The target was a GAF domain-containing protein from Alphaproteobacteria.

Target sequence: MAEPINALFSGSVQAAVPAEVLAEAEKAAIYESIDPFIQVFCDDEKLSAFALLDLVVGALDNAFESFFWTGFYRRIGAAELEVGPSQGTLGCSHIDFGRGVCGSVAATGLTRIVDDVHSEPNHIACDSASASEIVVPVFVGGRVAAVLDIDSTLPAAFSETDKAALEQICAYIGAALERRDLTGVIAFEDRS

Starting nanobody, numbered sequentially: QVQLQESGGGLVQAGGSLRLSCAASGRDFMFHPIGWFRQAPGKEREFVTAISPNGDPSNYADSVKGRFTISRDNAKNTAYLQMNSLKPEDTAVYYCAGRKGVPSSDPEKYRYWGQGTQVTVSS

All structures and binding outcomes here were computed by a model, not measured.

The first trial, K100I in CDR3, scored far below the starting design, which remained the reference. Lys100 had hydrogen-bonded to the backbone of the target's Asp61 and lain against Asn62, Phe64 and Glu65. With isoleucine, the model could not place the nanobody reliably. A short, branched hydrocarbon probably cannot replace a long chain that carries an amine into these acidic surroundings.

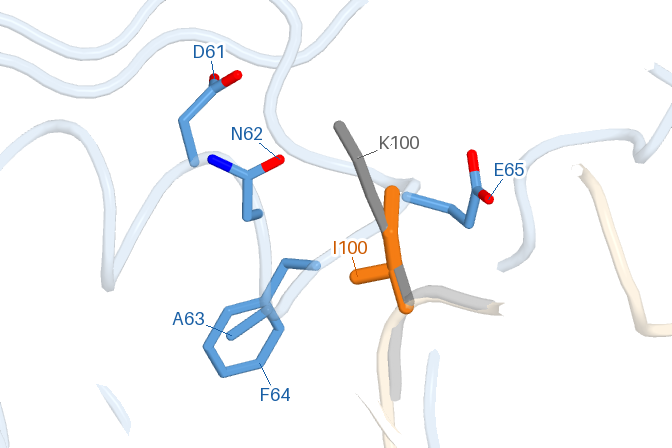
K100I laid onto the earlier pose near target residues Asp61 to Glu65, with the old side chain gray, the new one orange and the target blue. Here and below, any dashes link polar atoms that lie close in one sampled model; the text goes by what most predictions agree on, which may be fewer bonds.

S105T, also in CDR3, outperformed the starting design in silico and became the reference. Neither serine nor threonine touched the target consistently, but the nanobody's framework residues Gln3, Gln5 and Ser25 now rested on the target's Phe9. The added methyl group may have acted through the loop's conformation, though the contacts did not show how.

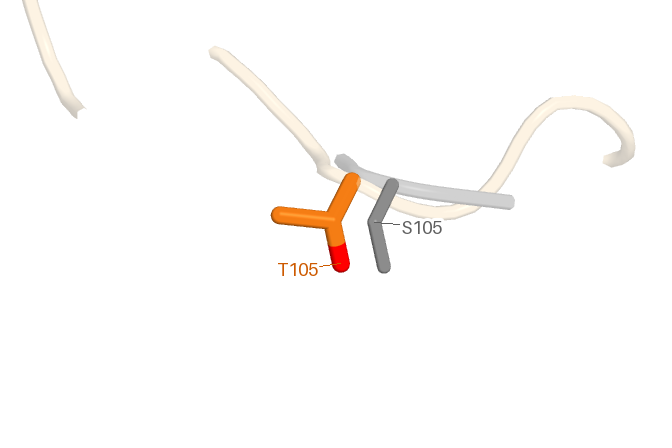
S105T, with no target residue close enough to draw.

With Y112R, the design was much less likely to bind, by the model. CDR3's Tyr112 had sat against the target's Gln14, between two nanobody residues that paired backbone to backbone with that strand. Arginine left no dependable pose, perhaps because a flexible, charged chain supported the pairing less well than a ring.

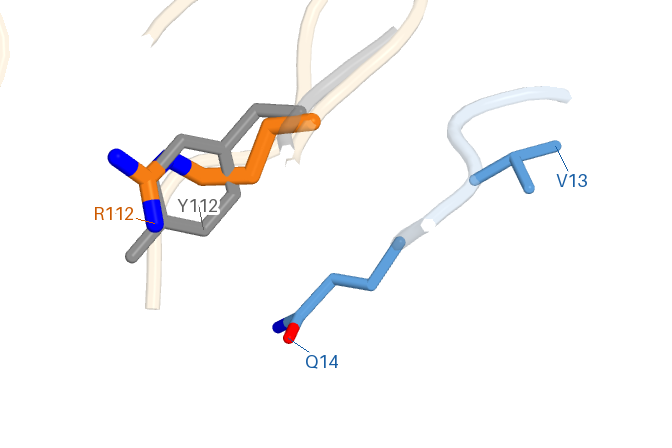
Y112R laid onto the earlier pose beside the target's Val13 and Gln14.

H32Q in CDR1 was superior by the score and joined S105T in the reference. Histidine had only leaned on Asn62 of the target helix, whereas glutamine also hydrogen-bonded to it, a natural pairing of two amides. Nearby, the nanobody's Arg27 gained a hydrogen bond to the target's Asp54 backbone, and Asp28 gained one to Gln87. This polar network apparently outweighed the loss of two nonpolar contacts, from Met30 to the target's Phe37 and from Val102 to its Ala29.

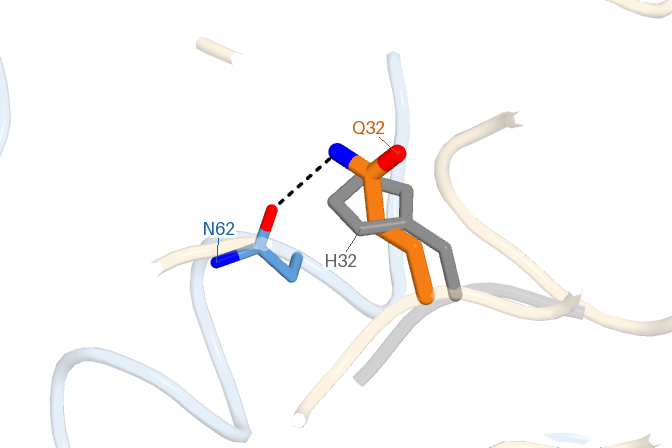
H32Q beside the target's Asn62.

Next came F31L in CDR1, which underperformed badly in silico. The Phe31 ring had covered a largely nonpolar patch formed by the target's Phe41, Leu55, Gly58, Ala59 and Asn62. Leucine kept only Ala59 of these and met Ile34 and Phe37 instead. The pose moved, and hydrogen bonds from the nanobody's Arg27, Asp28 and Gln32 broke, suggesting that the ring had held the whole loop in register.

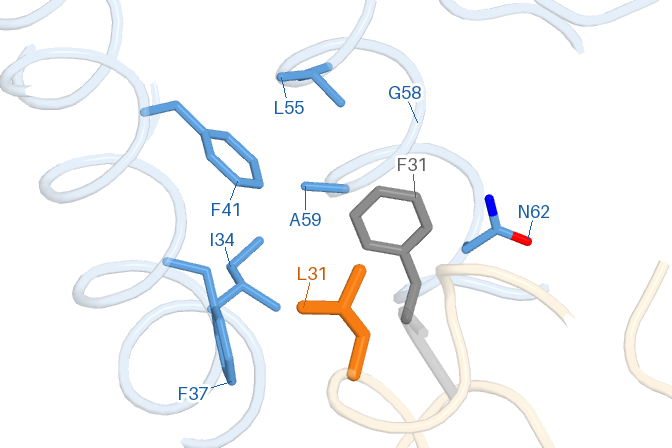
F31L among the target's Ile34, Phe37, Phe41, Leu55, Gly58, Ala59 and Asn62.

R27K, another CDR1 mutation, scored below the reference. Arginine had formed both a salt bridge with the target's Asp54 and a hydrogen bond to its backbone, while lysine only grazed Asp54 and Gln87. Positive charge alone seemed insufficient without the reach and multiple donors of the guanidinium group.

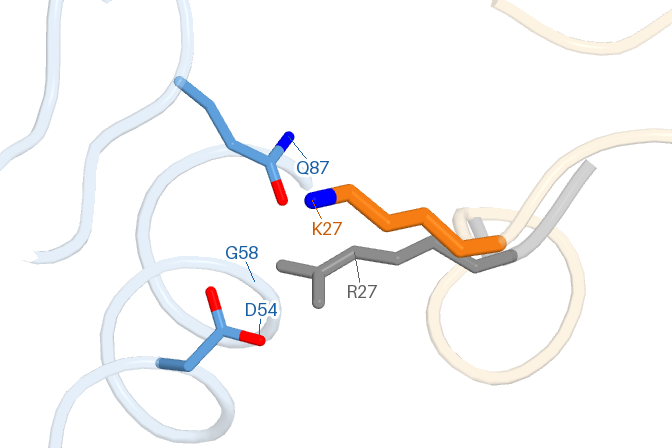
R27K near the target's Asp54, Gly58 and Gln87.

At the neighboring position, D28F was inferior by the score. Aspartate had hydrogen-bonded to the target's Asn62 and Gln87. Phenylalanine lay against Gly58 and Asn62 but could make neither bond, and the nanobody shifted, losing the bond from Arg27 to the target's Asp54 backbone. Extra nonpolar surface appeared to be a poor trade for an acceptor between two amides.

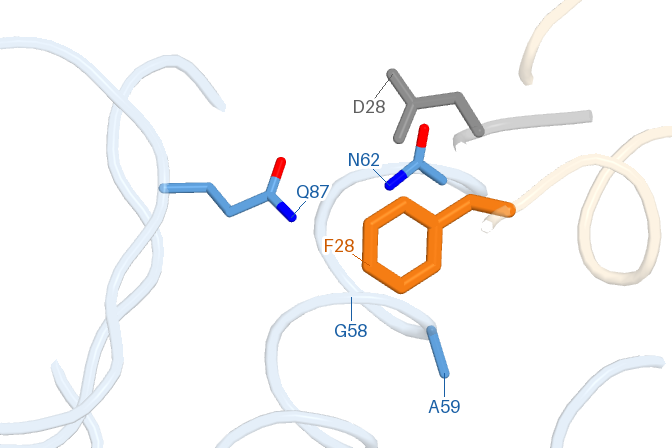
D28F with the target's Gly58, Ala59, Asn62 and Gln87.

The CDR2 mutation P53F scored about level with the reference and was not kept. Proline had touched the target's Phe37, and the larger ring also reached Ser33 and Ile34. Meanwhile, CDR3 traded backbone hydrogen bonds to the target's Val13 and Ala15 for ones to Gln14. The wider contact brought no net predicted benefit.

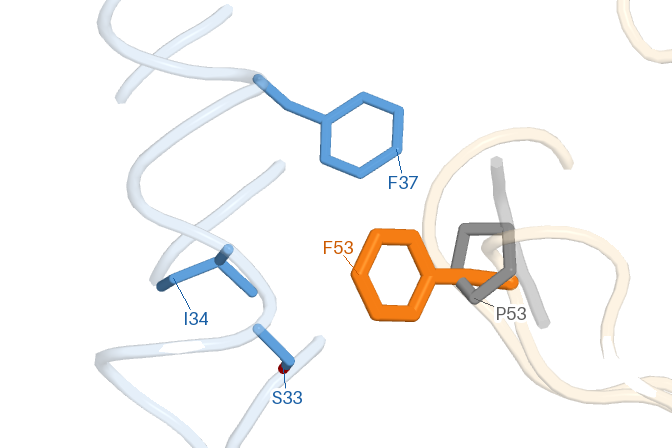
P53F beside the target's Ser33, Ile34 and Phe37.

P53S likewise left the score essentially unchanged, so proline stayed. Serine still met the target's Phe37, as the nanobody's Phe31 now did too. Since both a small polar residue and a large aromatic one were tolerated, this position probably contributed little specificity.

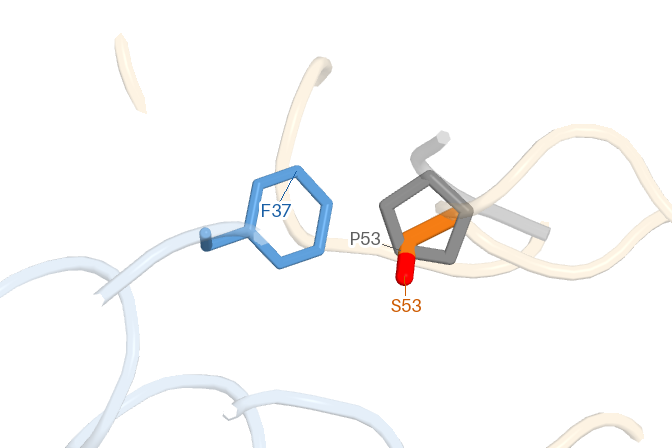
P53S next to the target's Phe37.

By the model, F31I made binding far less likely. Isoleucine retained the target's Ala59 and Asn62 but gave up Phe41, Leu55 and Gly58 for Ile34 and Phe37. The pose slid, and the nanobody's Arg27 lost its hold on Asp54. As with leucine, hydrophobicity was evidently not enough. A flat ring probably fits best over the helix surface that Gly58 and Ala59 leave exposed.

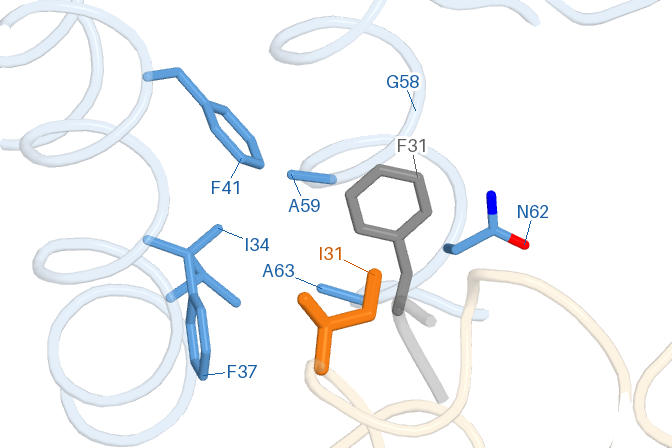
F31I among the target's Ile34, Phe37, Phe41, Gly58, Ala59, Asn62 and Ala63.

R27L scored far below the reference. Leucine has neither charge nor side-chain donors to offer the target's Asp54, and it found no lasting contact. As the nanobody repositioned, Asp28 lost its bond to the target's Gln87 and Gly101 its backbone bond to Asn62, so the effects extended into CDR3.

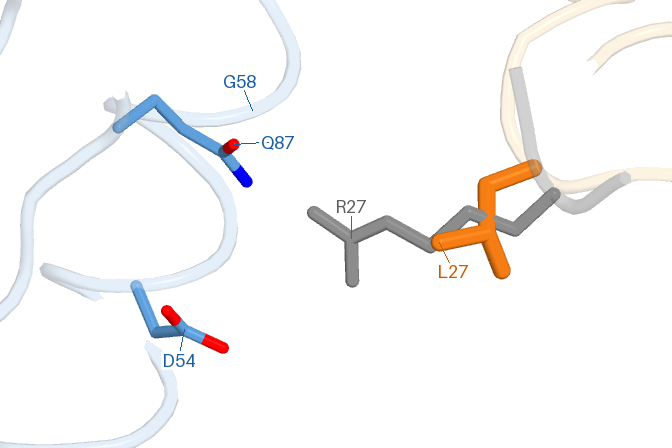
R27L near the target's Asp54, Gly58 and Gln87.

The D28S variant underperformed in silico. Serine stayed against the target's Asn62 but reproduced neither of aspartate's hydrogen bonds, and in the altered pose the nanobody's Arg27 let go of Asp54. Taken with D28F, this suggested that the carboxylate mattered more than bulk or general polarity.

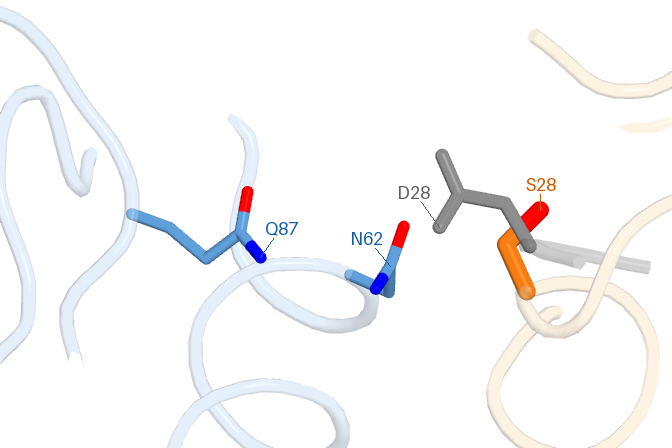
D28S with the target's Asn62 and Gln87.

Y112F was neither superior nor inferior by the score, and tyrosine was retained. The ring moved from the target's Gln14 to Val13, the CDR3 backbone bonds rearranged around Gln14, and the nanobody's Arg99 gained a salt bridge to Glu65. The hydroxyl therefore looked dispensable, while the contrast with arginine pointed to the ring as the useful part.

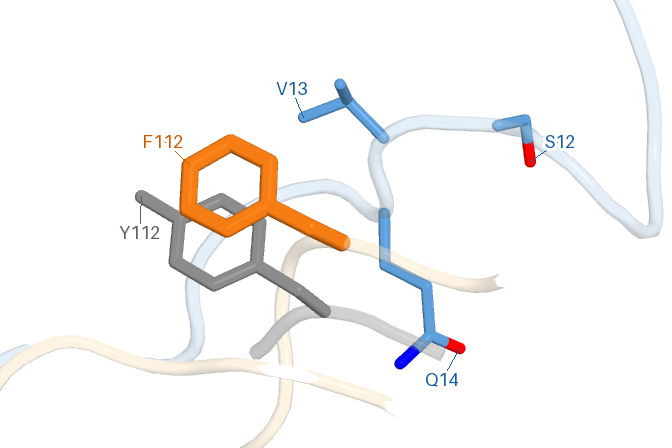
Y112F alongside the target's Ser12, Val13 and Gln14.

K100W proved far inferior by the score. In this reference, Lys100 formed a salt bridge with the target's Asp61 in addition to its backbone hydrogen bond and its contacts with Asn62, Phe64 and Glu65. Tryptophan yielded no trustworthy placement. It removed the charge, as isoleucine had, and its rigid bulk may also have fitted poorly.

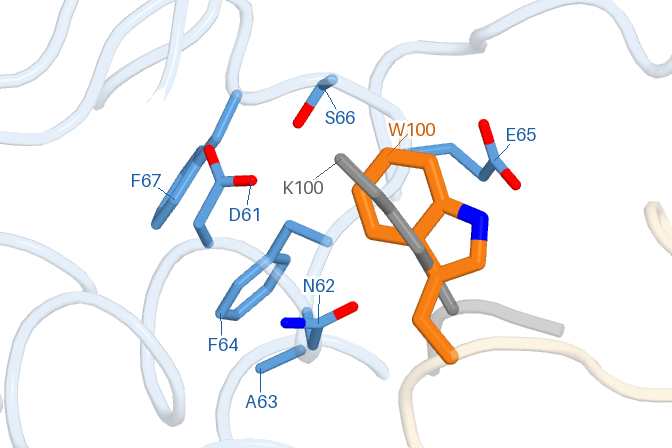
K100W laid onto the earlier pose near target residues Asp61 to Phe67.

With R27V, the design was less likely to bind, by the model, though the drop was smaller than with leucine. Valine did not engage the target, the Asp54 interactions vanished, and the pose shifted at the cost of hydrogen bonds from the nanobody's Asp28 and Gln32. The contacts did not explain why valine cost less than leucine.

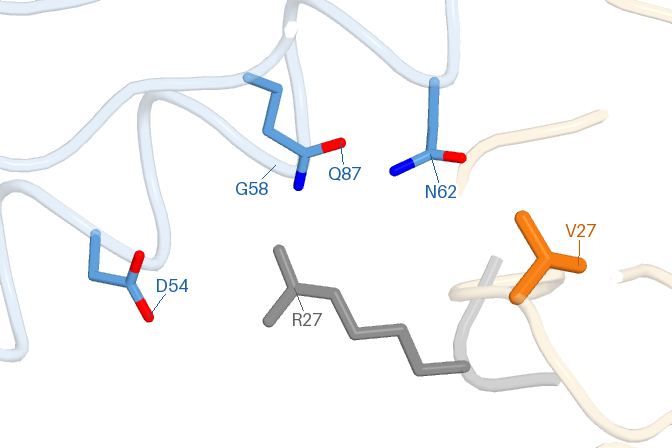
R27V near the target's Asp54, Gly58, Asn62 and Gln87.

S52T in CDR2 scored above the reference and was carried forward. Neither residue made a persistent target contact, and no gains or losses appeared elsewhere. The branched threonine may have steadied the loop, but the interface itself offered no explanation.

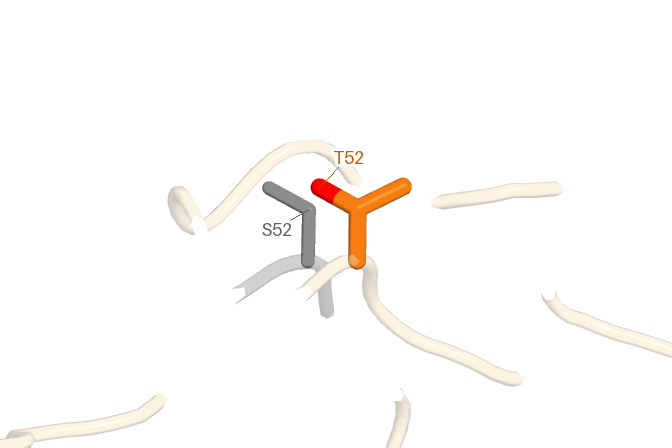
S52T, with no target residue within drawing range.

K100E underperformed severely in silico. Lysine had by now been hydrogen-bonding to the target's backbone at both Asp61 and Phe67, while keeping its Asp61 salt bridge. With glutamate, the model found no convincing complex. A carboxylate cannot donate those bonds and would probably be repelled by Asp61 and Glu65.

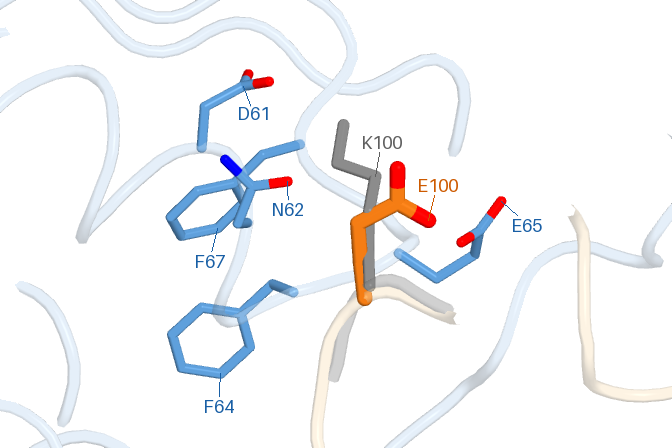
K100E laid onto the earlier pose near the target's Asp61, Asn62, Phe64, Glu65 and Phe67.

The best design overall combined S105T, H32Q and S52T. It scored far above the starting nanobody, and its interface was predicted with confidence.

Final sequence: QVQLQESGGGLVQAGGSLRLSCAASGRDFMFQPIGWFRQAPGKEREFVTAITPNGDPSNYADSVKGRFTISRDNAKNTAYLQMNSLKPEDTAVYYCAGRKGVPSTDPEKYRYWGQGTQVTVSS

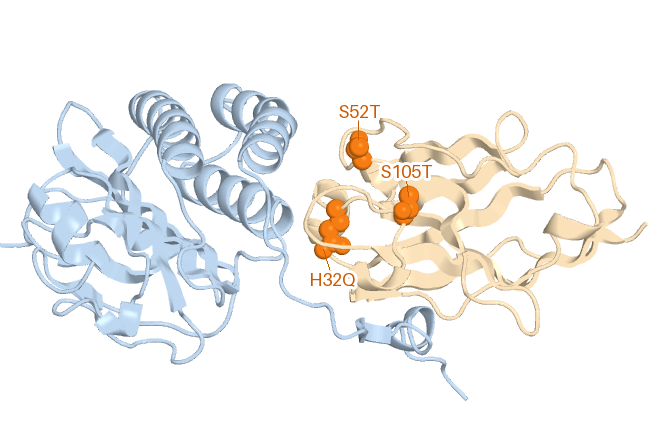
The final complex, with the target pale blue, the nanobody pale orange and the side chains that differ from the start as orange spheres.

For this target, the predictions favor a binder that grips the helix from Asp54 to Ala63 and the loop after it. In the nanobody, that means an aromatic ring at 31 over the target's Gly58 and Ala59, and lysine at 100 for Asp61 and the nearby backbone. Around these, the model prefers arginine at 27 for Asp54, aspartate at 28 for Asn62 and Gln87, and glutamine at 32 for Asn62.

A second contact area pairs the backbone of nanobody residues 111 and 113 with the target's Val13 to Ala15 strand, and favors tyrosine or phenylalanine at 112. The nanobody's Arg99, Lys109 and Arg111 also form salt bridges with the target's Glu20 or Glu65, although they were never mutated. Position 53 appears permissive, and threonine is favored at 52 and 105 without direct contact.

The predictions argue against aliphatic residues at 31, nonpolar or acidic ones at 100, and arginine at 112. They also disfavor giving up the charged hydrogen-bonding groups at 27 and 28, where even lysine in place of arginine fell short.